# Mutating a minibinder against competence protein ComA

The target is competence protein ComA from Yersiniaceae.

Target sequence: MDKKLQQSAERLGKELKKRSMRVTFAESCTAGLAAMAVASAKSSGEFFSRSYITYTYDAKREVLGVSNSALETYTAVSEPVAREMAEGALRVSGEEVAVAITGYAGPDGGPDGTPAGTVWFGWAFADGLTIAEVEHFPGECEEVMLAAADYALTRLTTLVQQKPA

Starting binder: MEQEIIIIGDNGVLIFTFFNDDGKKKIEVSFYPKDKDDKDPVFEKTFDYDDDFSELLKIFLKYLKKFFKDFYKFY

Here is the predicted structure of the unmutated complex.
């Protein structure tokens, strides 16, 4: 898994460089693992500067501007919050794309009964497009974290490839 | 150019800073407790990981667990 994540970050970096795009991250359950993989990639200074790990509701509100309404209505592990985290990180950073990751890595799921391994993603682009997805990962906390980080980068690579070079 | 991963929590801010020094890839770990008079980090340490991703991952998880022992509750 760790070699897979490294390779996914290297592939993403190549696509971002080809398009002169920069990425930032709004991570929660992955605790910075997606950003860490990207930071370790070859020539990462060309496409990555900073990311924000906002694991509390207060951090999501204060750093990313996630609305109190979204957090209260849907809780943090939800489509609206993932969208707002990605859009907030995009706004704060001024980059071309932002990736949001919020979920329950385990061993416990959500207080509302949402299973452990449930992770919402957001990808927000400077052109105004935001895409959100939910995925379900098996395994222990660190396995879920690594798998979610890898999915975030692999999916972003696909989305970036749809942009003009 | 340095890259930063900034983890903002109730007990403080943990920052991982990635940079090159003397031809080696390095990661600096620094922790700033939550306080009105934040001056310097209460913890600061630099490691060579030298393109060893497995070593980088071990360092990252070690210090995440050290400063945010309930990191698995991040959501």

Nothing here is measured: all structures and effects on binding are predicted.

## Gln3Arg + Phe71Leu + Tyr75His

Introduced into the starting binder, these mutations are predicted to improve binding. Arg3, on the binder's first strand, keeps glutamine's hydrogen bond to target Ser44 and reaches the Ala39 backbone too. At the binder's C-terminus, His75 trades a backbone bond to target Lys60 for bonds to Thr102 and Gly103, while Leu71 only grazes target Met145. The added bonds may explain the gain, though no mutation is isolated. This becomes the reference.

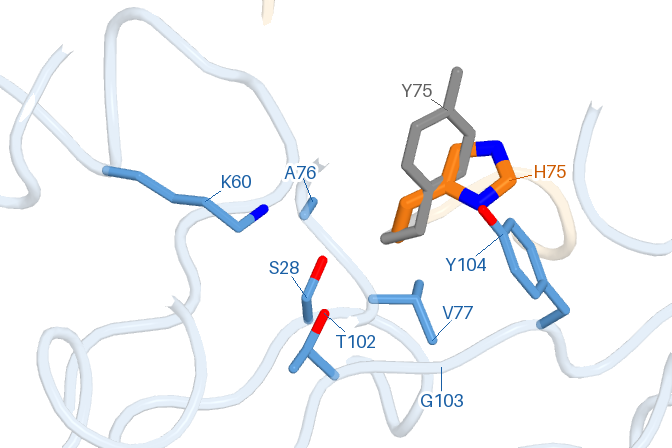
Tyr75His beside target Ser28, Thr102, Gly103 and Tyr104, with the old side chain gray, the new one orange and the target blue. Only one of the repeated predictions is pictured each time, with dashes for its possible hydrogen bonds; the text follows the consensus of the predictions, so the two can differ.

## Phe60His + Leu71Phe

This mutant is expected to bind about as well as the reference, which stays. His60, on the binder's helix, still packs against target Leu33 and Met36 and adds a hydrogen bond to the Ala31 backbone. Phe71 regains target Met145, but the salt bridge from binder Lys65 to target Glu142 goes, so gains and losses may cancel.

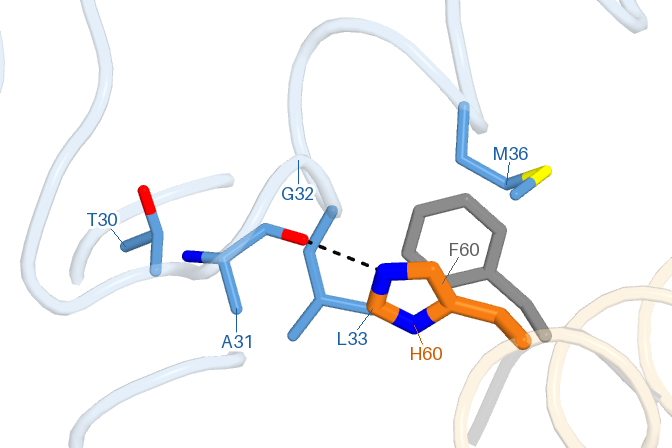
Phe60His with target Ala31, Leu33 and Met36.

## Tyr49Ser + Phe74Met

Computed binding is much weaker, and both mutations are dropped. Binder Tyr49 hardly meets the target, whereas Phe74, in the C-terminal loop, lies against target Ser28, Ala31, Ile53 and Tyr55. Methionine holds only Ala31 and Tyr55, suggesting that a flexible chain fills this site less well than a ring.

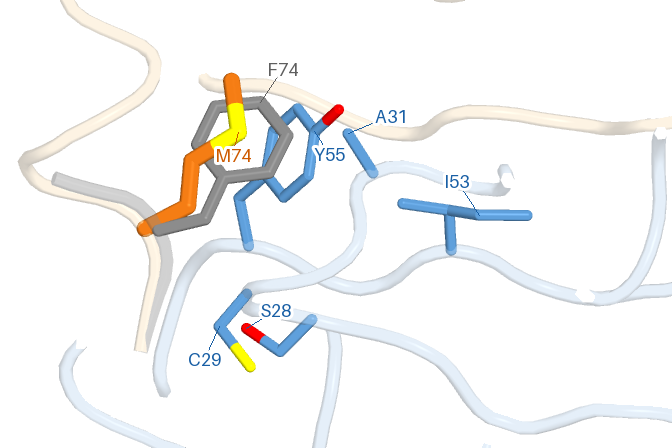
Phe74Met with target Ser28, Ala31, Ile53 and Tyr55.

## Phe60Tyr + Tyr72Ser

These mutations improve predicted binding and give the new reference. Tyr60 keeps the ring's packing on target Gly32, Leu33 and Met36 and adds a hydrogen bond to the Ala31 backbone. Ser72 largely releases target Cys141, while binder Ile8 gains a backbone bond to target Tyr55 and binder Lys73 packs against it. His60 also bonded to Ala31 without a net gain, so that bond may not be the whole explanation.

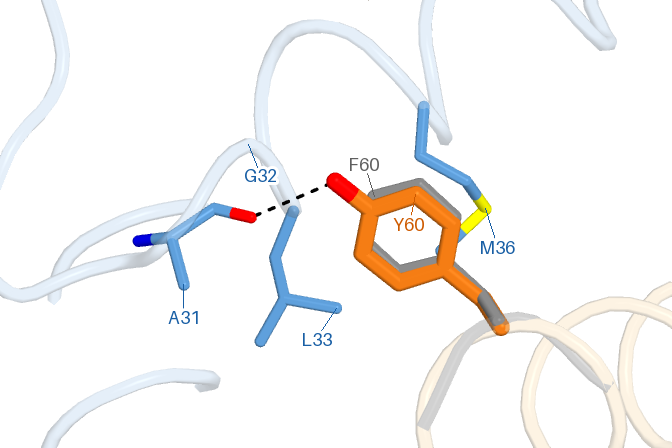
Phe60Tyr with target Ala31, Gly32, Leu33 and Met36.

## Ser30Lys + Leu57Met

This mutant is modelled as an equally effective binder, and the reference stands. Binder position 30 makes no lasting contact with either side chain. On the helix, Met57 adds target Leu33 and Met36 to leucine's partners, Asp2 and Leu146, with no evident benefit.

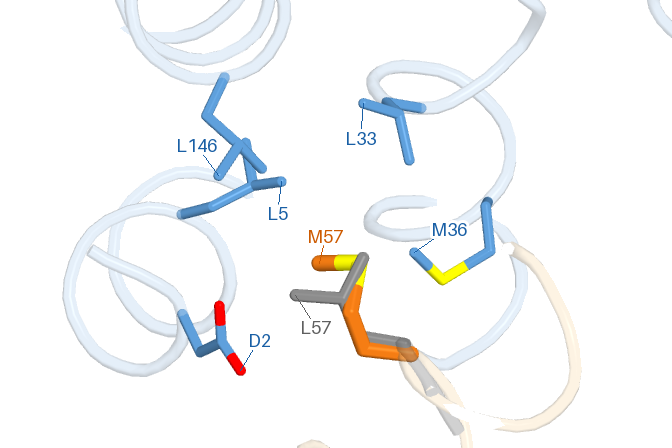
Leu57Met with target Asp2, Leu33, Met36 and Leu146.

## Phe53Leu + Asp70Tyr + His75Gln

The calculation gives much weaker binding, so none is kept. Binder Phe53 spans target Asp2, Leu5, Gln6, Met36 and Ala37; the smaller leucine reaches only Gln6 and Met36. Gln75 loses the backbone bond to target Gly103, and Tyr70 finds no steady partner. The losses at 53 and 75 are both plausible causes.

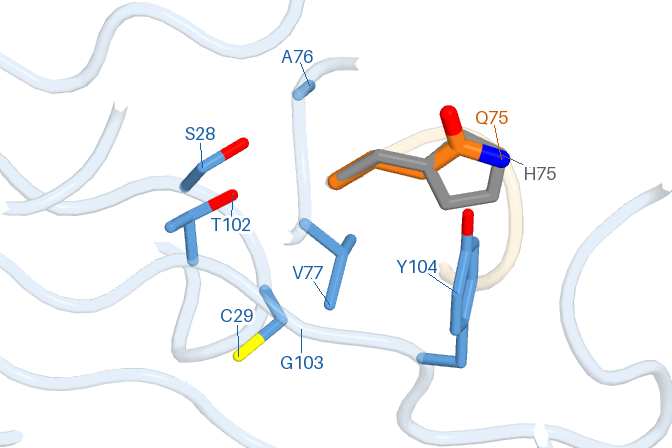
His75Gln with target Ser28, Thr102, Gly103 and Tyr104.

## Glu2Lys + Leu71Phe

These mutations have essentially no effect on predicted binding and are not carried forward. Binder residue 2 only brushes target Ser49, whichever charge it bears. Phe71 packs on target Met145 as leucine now does, so either hydrophobic side chain seems adequate.

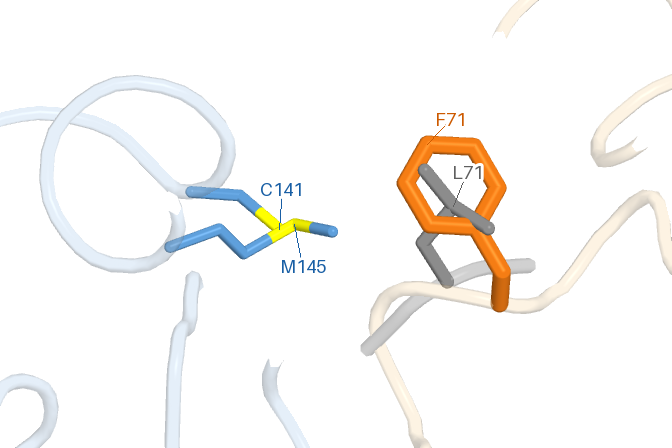
Leu71Phe with target Cys141 and Met145.

## Glu2Lys + Phe53Ile + Leu57Met

This mutant is expected to match the reference, which remains. Lys2 stays peripheral. Ile53 loses target Leu5 but holds Asp2, Gln6, Met36 and Ala37, and the neighbouring Met57 adds contact with Met36. A ring at binder position 53 is therefore dispensable, at least in this company.

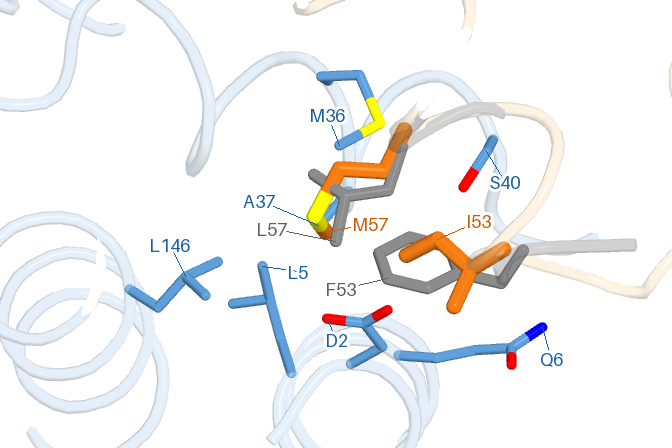
Phe53Ile + Leu57Met with target Asp2, Gln6, Met36, Ala37 and Leu146.

## Arg3Gln + Phe53Leu

Computed binding falls sharply, and the pair is discarded. Gln3 still bonds to target Ser44 but loses the Ala39 backbone. Leu53 loses target Asp2, and binder Leu57 slips off target Leu146. Both Leu53 mutants fare badly, unlike the isoleucine one, so side-chain shape may matter, although their accompanying mutations could be responsible.

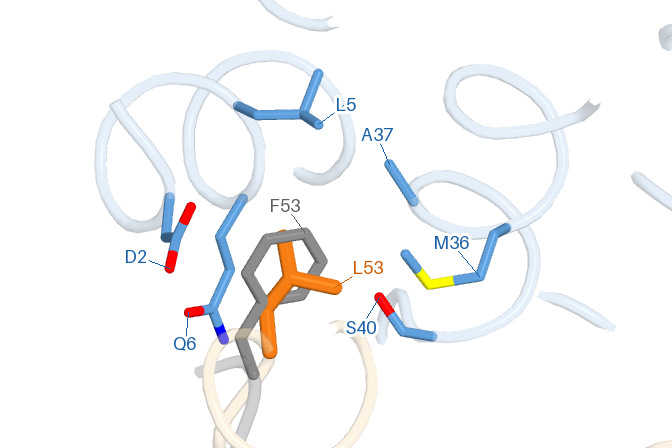
Phe53Leu with target Asp2, Leu5, Gln6, Met36 and Ala37.

## Ile6Leu + Phe74Glu

These mutations impair predicted binding and are dropped. Leu6 preserves the backbone pairing with target Ser51 and Ile53. Glu74 abandons phenylalanine's site on target Ala31, Ile53 and Tyr55 for a salt bridge to Lys60 and hydrogen bonds to Ser28, Thr102 and Gly103. The binder's tail rearranges, and Leu71 loses target Met145. The new polar contacts apparently do not repay the lost hydrophobic packing.

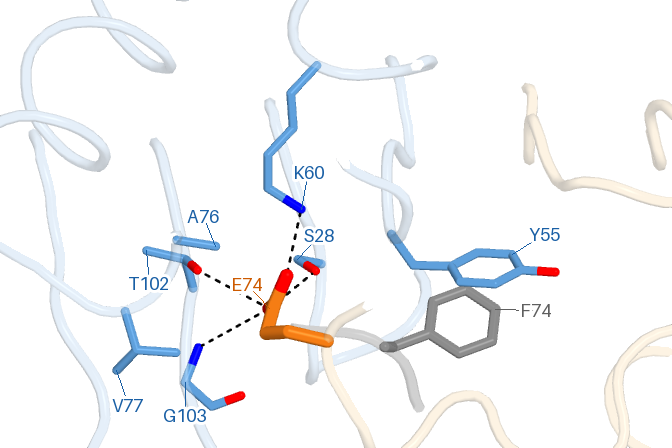
Phe74Glu with target Ser28, Tyr55, Lys60 and Thr102, the old binder laid onto the new pose.

## Glu4Phe + Ile7Thr

This mutant is a far weaker binder in the model, so the reference holds. Binder Glu4 pairs its backbone with target Ser49 and Ser51 and forms a salt bridge with Arg50. Phe4 loses all of this and lies on target Ala39 and Phe48, while binder Arg3 loses its hydrogen bonds. The smaller, polar Thr7 scarcely reaches target Ile53. The start of the strand seems to have been dislodged.

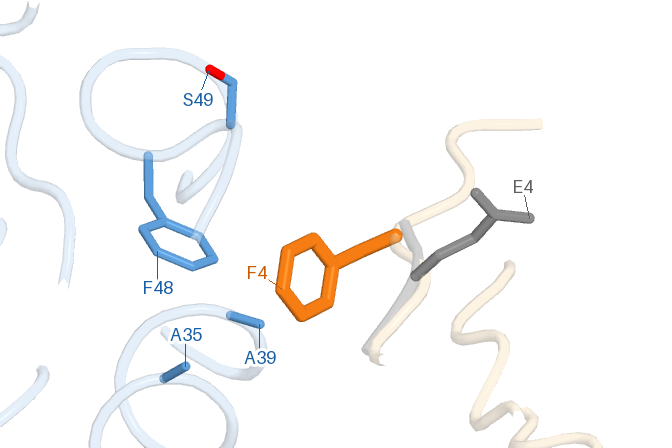
Glu4Phe with target Ala39, Phe48 and Ser49, the old binder laid onto the new pose.

## Ile7Val + Leu61Ile

Computed binding is about unchanged, and neither mutation is kept. Val7 still packs on target Ile53. Valine resembles threonine in shape, which hints that this strand position needs nonpolar character more than bulk. On the binder's helix, residue 61 stays at the fringe of target Leu33 and Glu142.

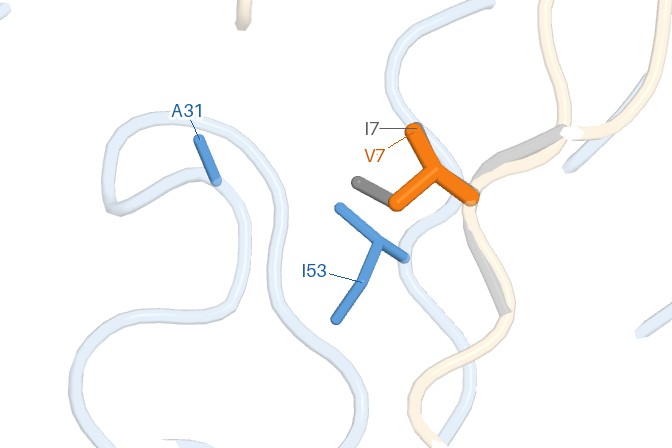
Ile7Val with target Ala31 and Ile53.

## Glu2Lys + Val13Thr + Leu57Met

These mutations leave predicted binding much the same, and the reference stays. Lys2 again skims target Ser49, and binder position 13, on the second strand, has no stable contact before or after. Met57 again adds target Leu33 and Met36, apparently contributing little beyond what leucine provides.

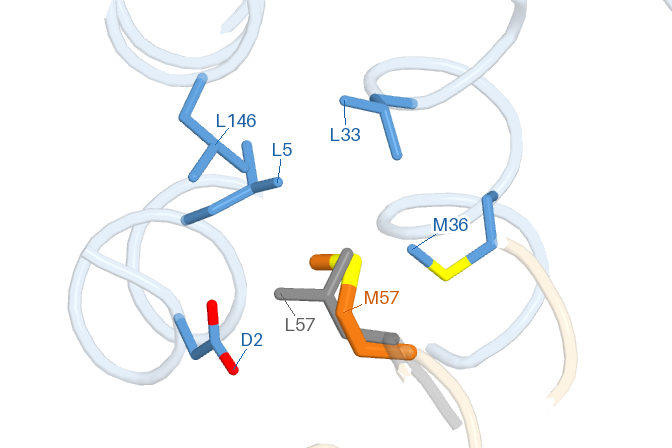
Leu57Met with target Asp2, Leu33, Met36 and Leu146.

## Arg3Tyr + Gly9Asn + Lys73Met

This mutant is expected to bind far more weakly and is set aside. Tyr3 merely rests on target Ala39, without arginine's hydrogen bonds, and binder Glu4 and Ile6 lose backbone pairing with the target's Ser49–Ser51 stretch. Asn9 gains packing on target Tyr55 as Met73 mostly loses it. The unzipped strand is the likeliest cause, though any of the mutations could contribute.

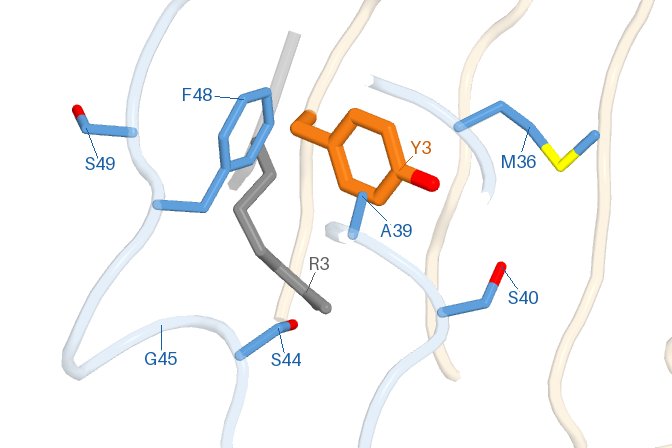
Arg3Tyr with target Ala39, Ser44, Gly45 and Phe48.

## Arg3Lys + Phe18Tyr

The calculation gives much weaker binding, and the reference remains. Lys3 keeps the hydrogen bonds to target Ala39 and Ser44, losing only the packing on Gly45. Tyr18, on the binder's second strand, retains target Met36 and Ala39, adds Ser40 and bonds to the Met36 backbone. These contacts do not explain so large a drop.

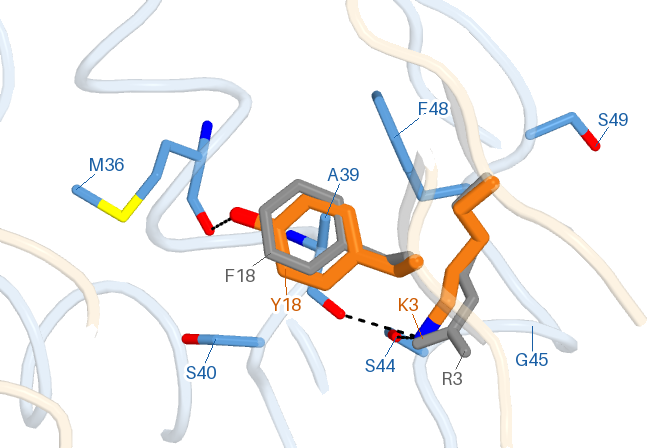
Arg3Lys + Phe18Tyr with target Met36, Ala39, Ser40, Ser44 and Gly45.

## Arg3Leu + Leu56Phe + Asp70Asn

These mutations severely impair predicted binding and are dropped. The model cannot place this binder reliably, so there are no new contacts to read. Leucine cannot make the side-chain hydrogen bonds of binder Arg3, and Phe56 may crowd target Met36, where Leu56 packs. Binder Asp70 is marginal to the interface.

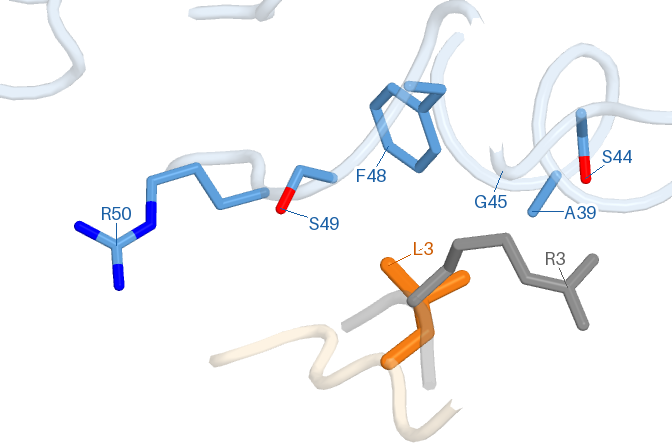
Arg3Leu with target Ala39, Ser44, Gly45 and Phe48.

## The resulting design

The best design carries Gln3Arg + Phe60Tyr + Phe71Leu + Tyr72Ser + Tyr75His. It is predicted to bind far better than the starting binder, with a confidently modelled interface.

Final sequence: MEREIIIIGDNGVLIFTFFNDDGKKKIEVSFYPKDKDDKDPVFEKTFDYDDDFSELLKIYLKYLKKFFKDLSKFH

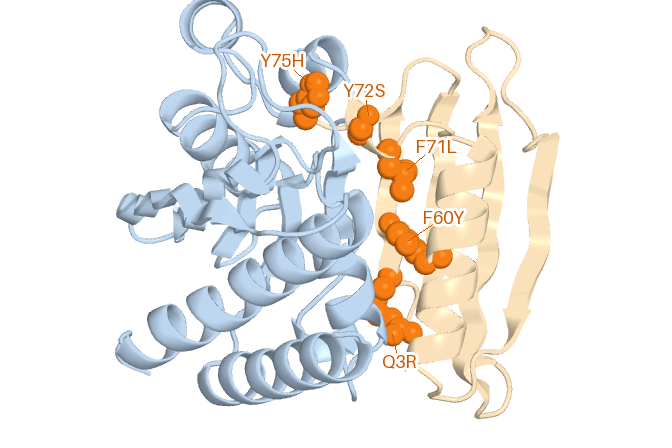
The whole final complex, target pale blue and binder pale orange, with side chains that differ from the start as orange spheres.

## What the target wants

The predictions favor a binder strand that pairs with the target's Ser49–Tyr55 segment through the backbone of residues 4, 6 and 8. On that strand they favor Glu4 opposite target Arg50, a small branched hydrophobe at 7 against target Ile53, and Arg3 bonding to target Ala39 and Ser44. Every mutant that replaces Arg3 does much worse, even with lysine, though each carries other mutations.

Around target Met36, they favor hydrophobic packing from binder Ile5, Phe18, Phe53, Leu56 and Tyr60, whose hydroxyl can reach the target's Ala31 backbone. Position 57 accepts leucine or methionine, and 53 accepts isoleucine alongside Met57. In the binder's tail, they favor Phe74 against target Ala31, Ile53 and Tyr55, His75 bonding through its backbone near target Gly103, and leucine or phenylalanine at 71 on target Met145.

Peripheral binder positions 2, 13, 30 and 61 tolerate the changes tried. With the caution that mutations come in groups, the predictions argue against disturbing the strand pairing, placing leucine at 53 or tyrosine at 18, and trading the ring at 74 for a flexible or charged side chain, even one that adds hydrogen bonds.